Mutating a minibinder against a PTS EIIA type-2 domain

The target is a PTS EIIA type-2 domain-containing protein from Candidatus Wallbacteria.

Target sequence: MPSIAQLLNPSLVALNVRAAEKNGAISFLCDLISQNNKCDPEPLYTTIMNRESLQSTAVGHGVAIPHARCDVTDFIVAAAVSEKGMDFSSIDKQPVNLVFLIISPKNETSRYLQMLSQIAALLSSEKNRQELISAKTPEEFIEIVKRNERR

Starting minibinder: MSKEAREVVQARDYFAKLAKLLKEEPHKVTQEELFNALDTLERKLKKIVPGMSIETEEVKEEYRKKFEKIKNQ

The two are predicted to dock like this:
């Protein structure tokens, strides 16, 4: 199973996202994926937003994990940090500072659940969240993920 | 890692073990065992990330179809 850090690369990590709310944040991340993976961002955006409309993925503690199963051949992970925070309509009413966007192939259900579980465990730690939000470079962000995702 | 996060990892690994067995040695896994492992995983996840959803009912339906295919072979 690929690790979260192995799926990230510096072009899929954005540390100064200026989006004010979830639509802009998700659109921006889909555009990053499109540029990195040379794919059409529209199906990704539409599928993620359809999933988001059923239940917000702003899971608390300043974190959102927008996700969907799409017609793709491999897992894709992108991340965004907003120091100011973004409105994801979170249940706890906190702004979201940290977004992990996950796209899974449709035929990988067990690995999809494993990926979501791994990200949730990583992000359950306040120390991890604060280190990730404070990262100065995408490379540092990825190193923080790598160091902490198996703990 | 907190005790609660370790419990999520353990529940994840147990589910993954059952899912792998279903592919390789399907007679060693029952639908009930797999569904219980999935429910446990979701319950543990919600303790550390209360808003978390892993779409358990959709996942169960996908596996239910896999178990039906195995029975019809």
């Amino acid at each position: 199973m690929p690790s979260i850090a192995q799926l990230l690369n510096p072009s899929l990590v954005a540390l100064n996202v200026r989006a004010a709310e979830k639509n802009g944040a998700i659109s921006f991340l889909c555009d990053l994926i499109s540029q990195n993976n040379k794919c059409d961002p529209e199906p990704l955006y539409t599928t993620i937003m359809n999933r988001e409309s059923l239940q917000s993925t702003a899971v608390g503690h300043g974190v959102a994990i927008p996700h969907a199963r799409c017609d793709v051949t491999d897992f894709i992970v992108a991340a965004a940090v907003s120091e100011k925070g973004m409105d994801f309509s979170s249940i706890d009413k906190q702004p979201v500072n940290l977004v992990f966007l996950i796209i899974s192939p449709k035929n990988e259900t067990s690995r999809y659940l494993q990926m979501l579980s791994q990200i949730a465990a990583l992000l359950s730690s306040e120390k991890n969240r604060q280190e990730l939000i404070s990262a100065k470079t995408p490379e540092e962000f990825i190193e923080i993920v790598k160091r902490n995702e198996r703990r | 890692m907190s005790k609660e996060a370790r419990e999520v990892v353990q529940a994840r690994d147990y589910f993954a073990k059952l899912a792998k067995l279903l592919k390789e040695e399907p007679h060693k896994v029952t639908q009930e065992e797999l569904f219980n492992a999935l429910d446990t995983l979701e319950r543990k996840l919600k303790k550390i990330v209360p808003g978390m959803s892993i779409e358990t009912e959709e996942v169960k339906e996908e596996y239910r179809k896999k178990f039906e295919k195995i029975k019809n072979q």

All structures and binding effects described here are computational predictions, not measurements.

The first step mutates binder Val49 to Phe, in a loop where the valine touches target Val59 and Ala120. Computed binding goes up sharply, and this becomes the working design. The ring keeps both partners and reaches target Gly60, His61, Val63, Leu123 and Ser124, probably filling a largely nonpolar pocket that valine leaves partly empty. Nearby, the backbones of binder Ile48 and Gly51 gain hydrogen bonds to target His61 and Val59, though a salt bridge from binder Glu55 to target Arg69 is lost.

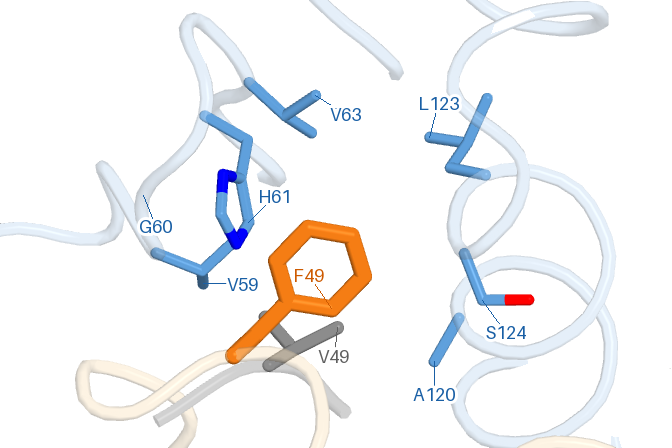
Val49 to Phe among target Val59, His61, Val63, Ala120 and Leu123, with the old side chain gray, the new one orange and target residues blue. These views use one predicted model apiece and draw its polar contacts as dashes; the text counts only contacts that most of the models share.

Next, in the binder's first helix, Val9 goes to Ile and Arg12 to Ala. The valine grazes target Ala121, and the arginine lies along target Gln114 and Ser117. The pair ranks better, and both mutations join the working design. Ile9 reaches target Gln118, Ala121 and Arg150, Ala12 retains Gln114, and binder Asp13 gains a hydrogen bond to that glutamine. Fuller packing at 9 or less crowding at 12 could be responsible.

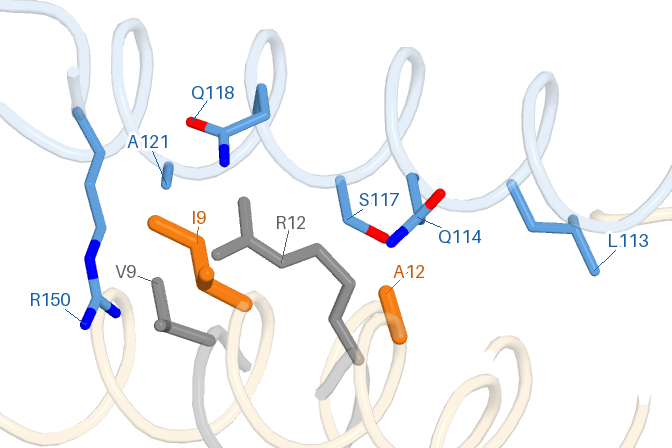
Val9 to Ile and Arg12 to Ala, with target Gln114, Ser117, Gln118, Ala121 and Arg150.

The following step takes binder Phe15 to Leu and Glu55 to Met. Phe15 rests against target Ser110 and Leu113, while Glu55 forms a salt bridge with target Arg51 and a hydrogen bond with His67. The result is predicted to be neutral, so neither is kept. Leu15 still meets Leu113, and Met55 lies against target Arg51 and Leu54, perhaps making up in nonpolar contact for the lost polar bonds.

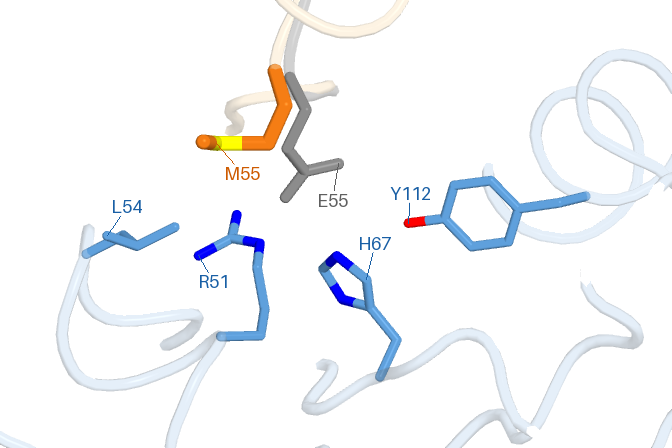
Glu55 to Met beside target Arg51, Leu54 and His67.

In the binder's second helix, Glu32 goes to Gln and Leu34 to Ile, at positions with no lasting target contact. Computed binding holds level and the working design stays. The replacements are also clear of the target, which likely explains the indifference.

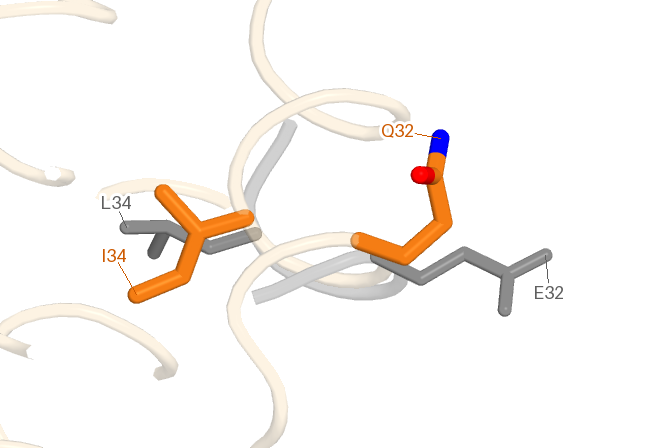
Glu32 to Gln and Leu34 to Ile, with no target residue near enough to draw.

Binder Asp13 to Glu comes with Leu45 to Phe. Asp13 hydrogen-bonds to target Gln114, and Leu45, in the second helix, only brushes target Ser117 and Ala120. The variant ranks about the same and is set aside. Phe45 sits more fully against both residues and adds target Leu116, while Glu13 loses the hydrogen bond. The effects may cancel, or both may be small.

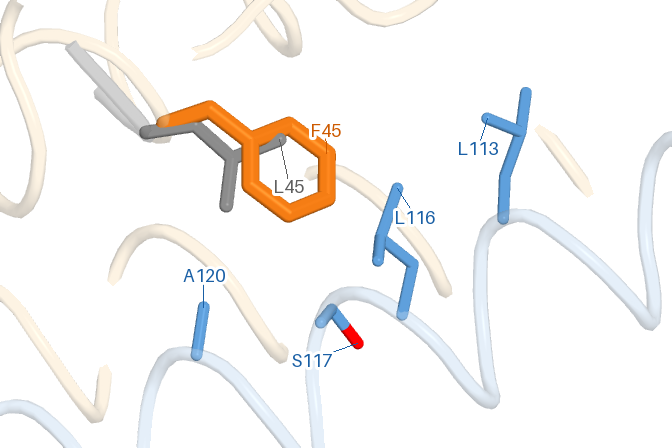
Leu45 to Phe facing target Leu116, Ser117 and Ala120.

Binder Ala12 to Leu is then paired with Ile54 to Val. Ala12 touches target Gln114, and Ile54, in the loop, touches target Leu113. This is a poorer predicted binder and is dropped. Leu12 adds target Ser117 and Val54 adds Leu116, but binder Asp13 and Ala16 both let go of Gln114, the aspartate pairing with target Arg150 instead. A branched side chain at 12 may shift the helix, though the two mutations are not separated.

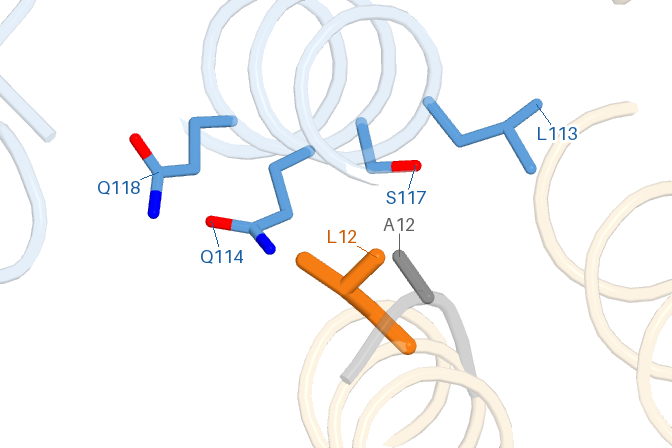
Ala12 to Leu near target Leu113, Gln114, Ser117 and Gln118.

Another step changes binder Glu4 to Asp and Ile9 to Leu. Glu4 has no persistent partner, whereas Ile9 contacts target Gln118, Ala121 and Arg150. Computed binding is essentially unchanged, and neither is adopted. Asp4 stays free, and Leu9 covers the same patch plus target Ser117, suggesting that either aliphatic shape fits.

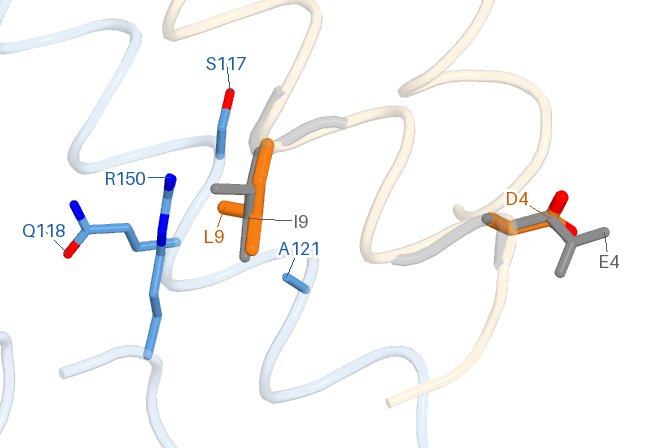
Glu4 to Asp and Ile9 to Leu, with target Ser117, Gln118, Ala121 and Arg150.

Back in the binder loop, Gly51 goes to Gln and Met52 to Ala. The glycine makes a backbone hydrogen bond with target Val59, and the methionine touches target Val59 and Leu116. The pair is computed to be neutral and is not kept. Gln51 gives up that bond but forms others with target Gln55, Ser90, Ile91 and Asp92, while Ala52 loses Leu116. The new bonds may do little more than replace bonds to water, or may offset the lost packing.

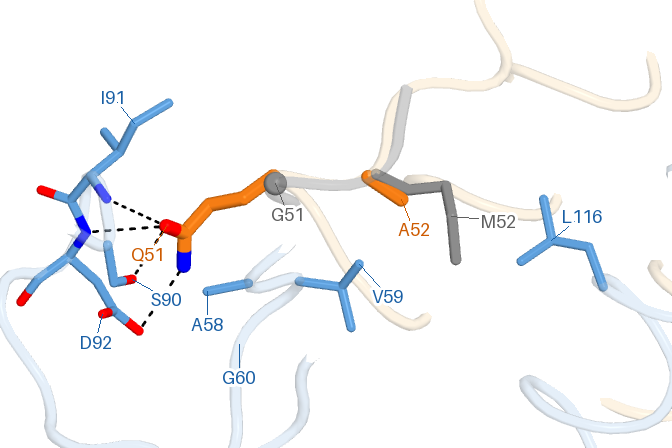
Gly51 to Gln and Met52 to Ala, with target Val59, Ser90, Ile91, Asp92 and Leu116.

Binder Gly51 to Tyr is tried with Ile54 to Val, starting from the same backbone bond to target Val59 and the isoleucine's contact with target Leu113. The ranking hardly moves, so the working design stands. Both interactions survive, and the tyrosine spreads over target Val59, Ile91 and Asp92. Since Val54 is tolerated here, Leu12 becomes the likelier cause of the earlier decline.

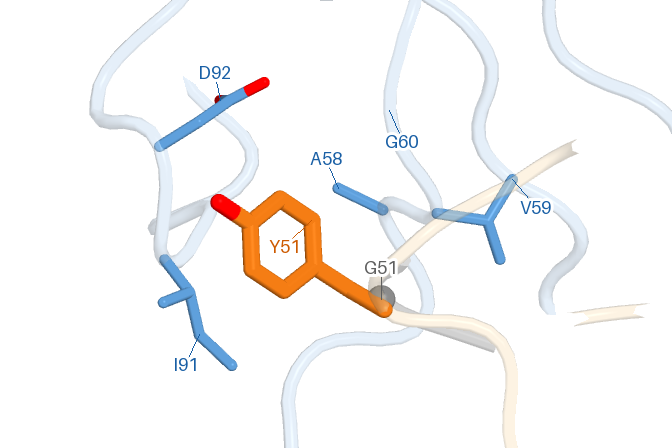
Gly51 to Tyr near target Val59, Ile91 and Asp92.

The next mutations are binder Ser2 to Leu and Tyr63 to Phe. Ser2, near the N terminus, skims target Ser124, and Tyr63, in the third helix, leans on target Thr109. They are predicted to be neutral and are left out. Leu2 makes only a glancing contact with target Arg150, which binder Met1 releases. Phe63 keeps Thr109, so the hydroxyl seems dispensable.

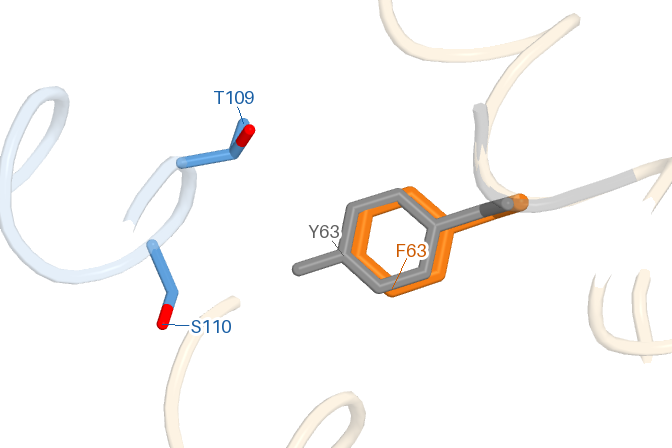
Tyr63 to Phe beside target Thr109 and Ser110.

Binder Leu38 to Trp alters a second-helix residue that just reaches target Leu113. The mutation is computed to be unfavorable and is discarded. Trp38 makes fuller contact with Leu113, so the contacts do not explain the loss. The bulky indole may disturb the packing of the binder's own helices.

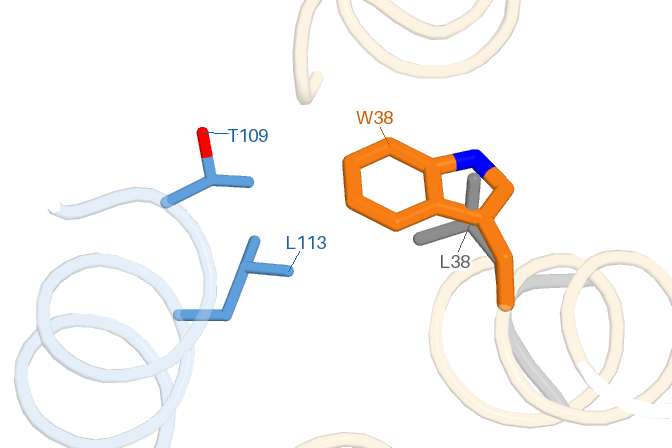
Leu38 to Trp near target Thr109 and Leu113.

Binder Glu55 to Asp shortens the acid that bonds to target Arg51 and His67. Computed binding stays level, and the glutamate remains. Asp55 makes the same salt bridge and hydrogen bond, so the site apparently accommodates either length.

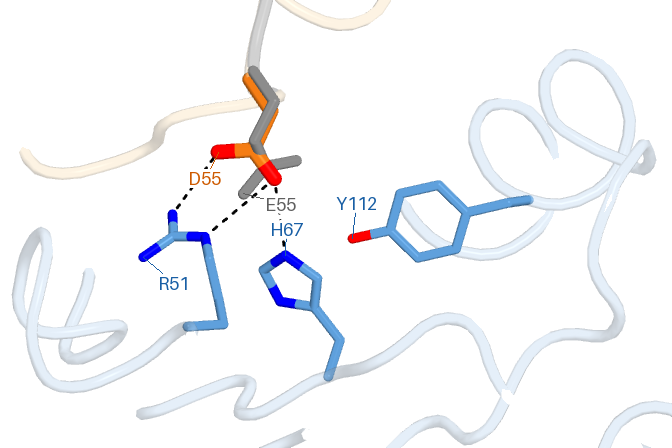
Glu55 to Asp with target Arg51, His67 and Tyr112.

One step combines binder Phe15 to Asn with Leu41 to Thr. From the first and second helices, both original residues meet target Leu113, and Phe15 also touches Ser110. Computed binding goes down, and the pair is rejected. Asn15 keeps only faint contact with those residues, and Thr41 leaves Leu113, merely grazing target Ser117. Smaller, polar side chains probably uncover the target leucine, although neither mutation can be blamed alone.

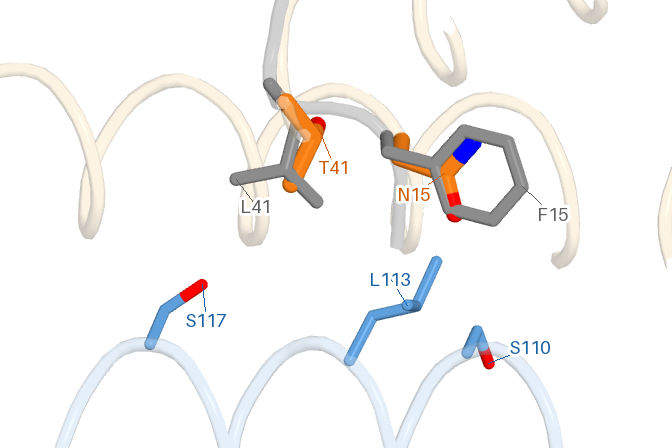
Phe15 to Asn and Leu41 to Thr around target Ser110, Leu113 and Ser117.

Binder Met52 to Phe replaces the loop residue lying against target Val59 and Leu116. It ranks alongside the working design and is not taken up. The ring adds target Ile65 and Ala120, so there seems to be room here, but little reward for filling it.

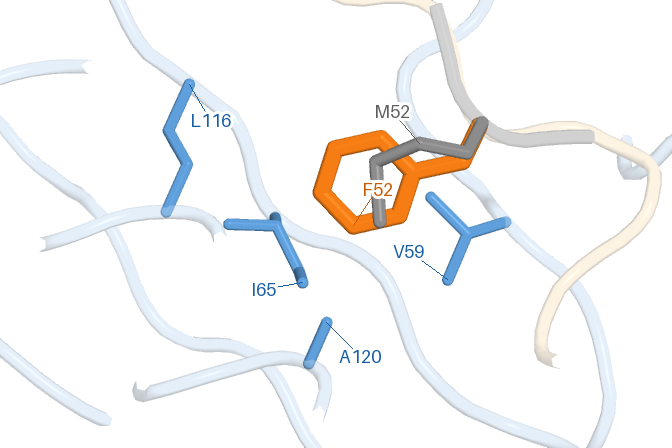
Met52 to Phe among target Val59, Ile65, Leu116 and Ala120.

Binder Pro50 to Val changes a loop residue in marginal contact with target Val59. The mutation is predicted to be neutral, and the proline stays. Val50 only brushes target Val59 and Ile91, probably burying too little surface to matter.

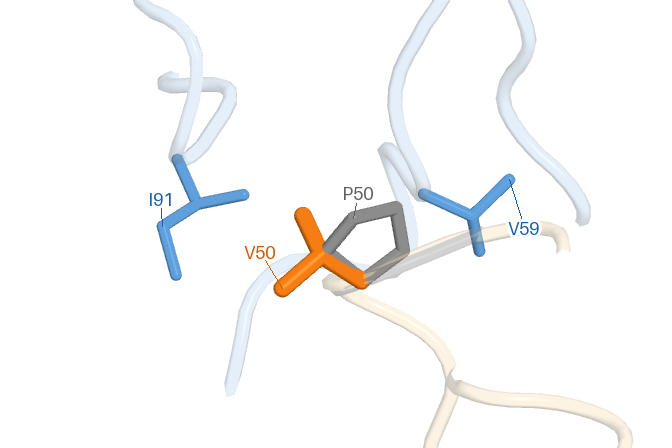
Pro50 to Val near target Val59 and Ile91.

Binder Leu45 to Phe returns, now with Gly51 to Arg. Leu45 lightly touches target Ser117 and Ala120, and Gly51 has its backbone bond to target Val59. This is neither a better nor a poorer predicted binder, and it is not retained. Phe45 again meets target Leu116, Ser117 and Ala120. The new arginine forms a salt bridge with target Asp92, but the backbone bond disappears and binder Phe49 loses target Val63, so gains and losses may balance.

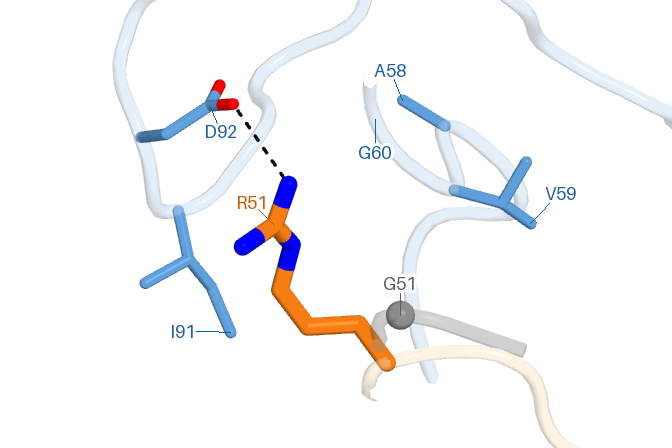
Gly51 to Arg beside target Val59, Ile91 and Asp92.

Binder Ala12 to Ser adds a hydroxyl to the residue facing target Gln114. Computed binding shows no clear change, and the alanine is kept. Ser12 holds the same contact, consistent with a site that accepts small side chains, polar or not.

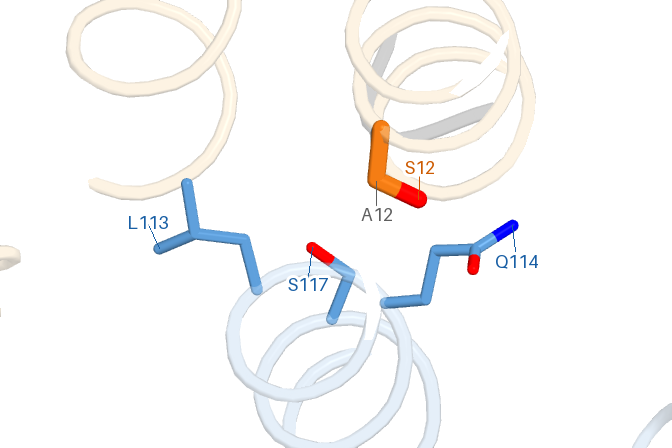
Ala12 to Ser near target Leu113, Gln114 and Ser117.

The best design overall carries Val9 to Ile, Arg12 to Ala and Val49 to Phe. It ranks far better than the start, and its interface is predicted with confidence.

Final sequence: MSKEAREVIQAADYFAKLAKLLKEEPHKVTQEELFNALDTLERKLKKIFPGMSIETEEVKEEYRKKFEKIKNQ

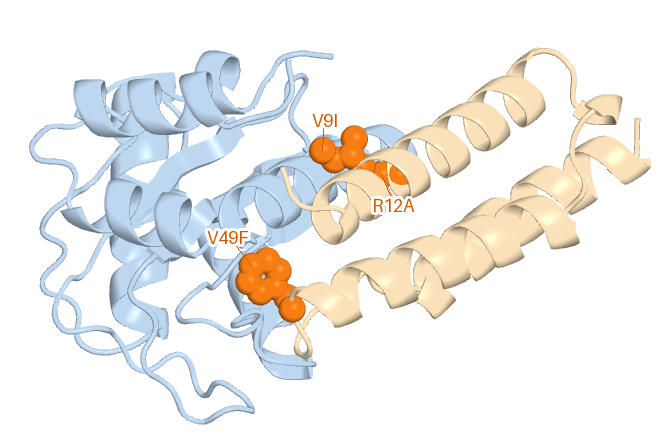
The final complex, with the target pale blue, the binder pale orange and the side chains that differ from the start as orange spheres.

The predictions favor, above all, a large aromatic side chain at binder position 49, set among target Val59, His61, Val63, Ala120 and Leu123, with the neighboring loop backbone bonded to the target. Along the first helix they favor Ile or Leu at 9, against target Gln118, Ala121 and Arg150, together with Ala or Ser at 12, facing Gln114. They also favor hydrophobic cover for target Leu113 from binder positions 15, 41 and 54.

An acid at binder 55 complements target Arg51 but appears replaceable, and extra contacts from 45, 51 and 52 bring no clear predicted gain. The changes to avoid are Trp at 38, small polar residues at 15 and 41 together and, less certainly, Leu at 12.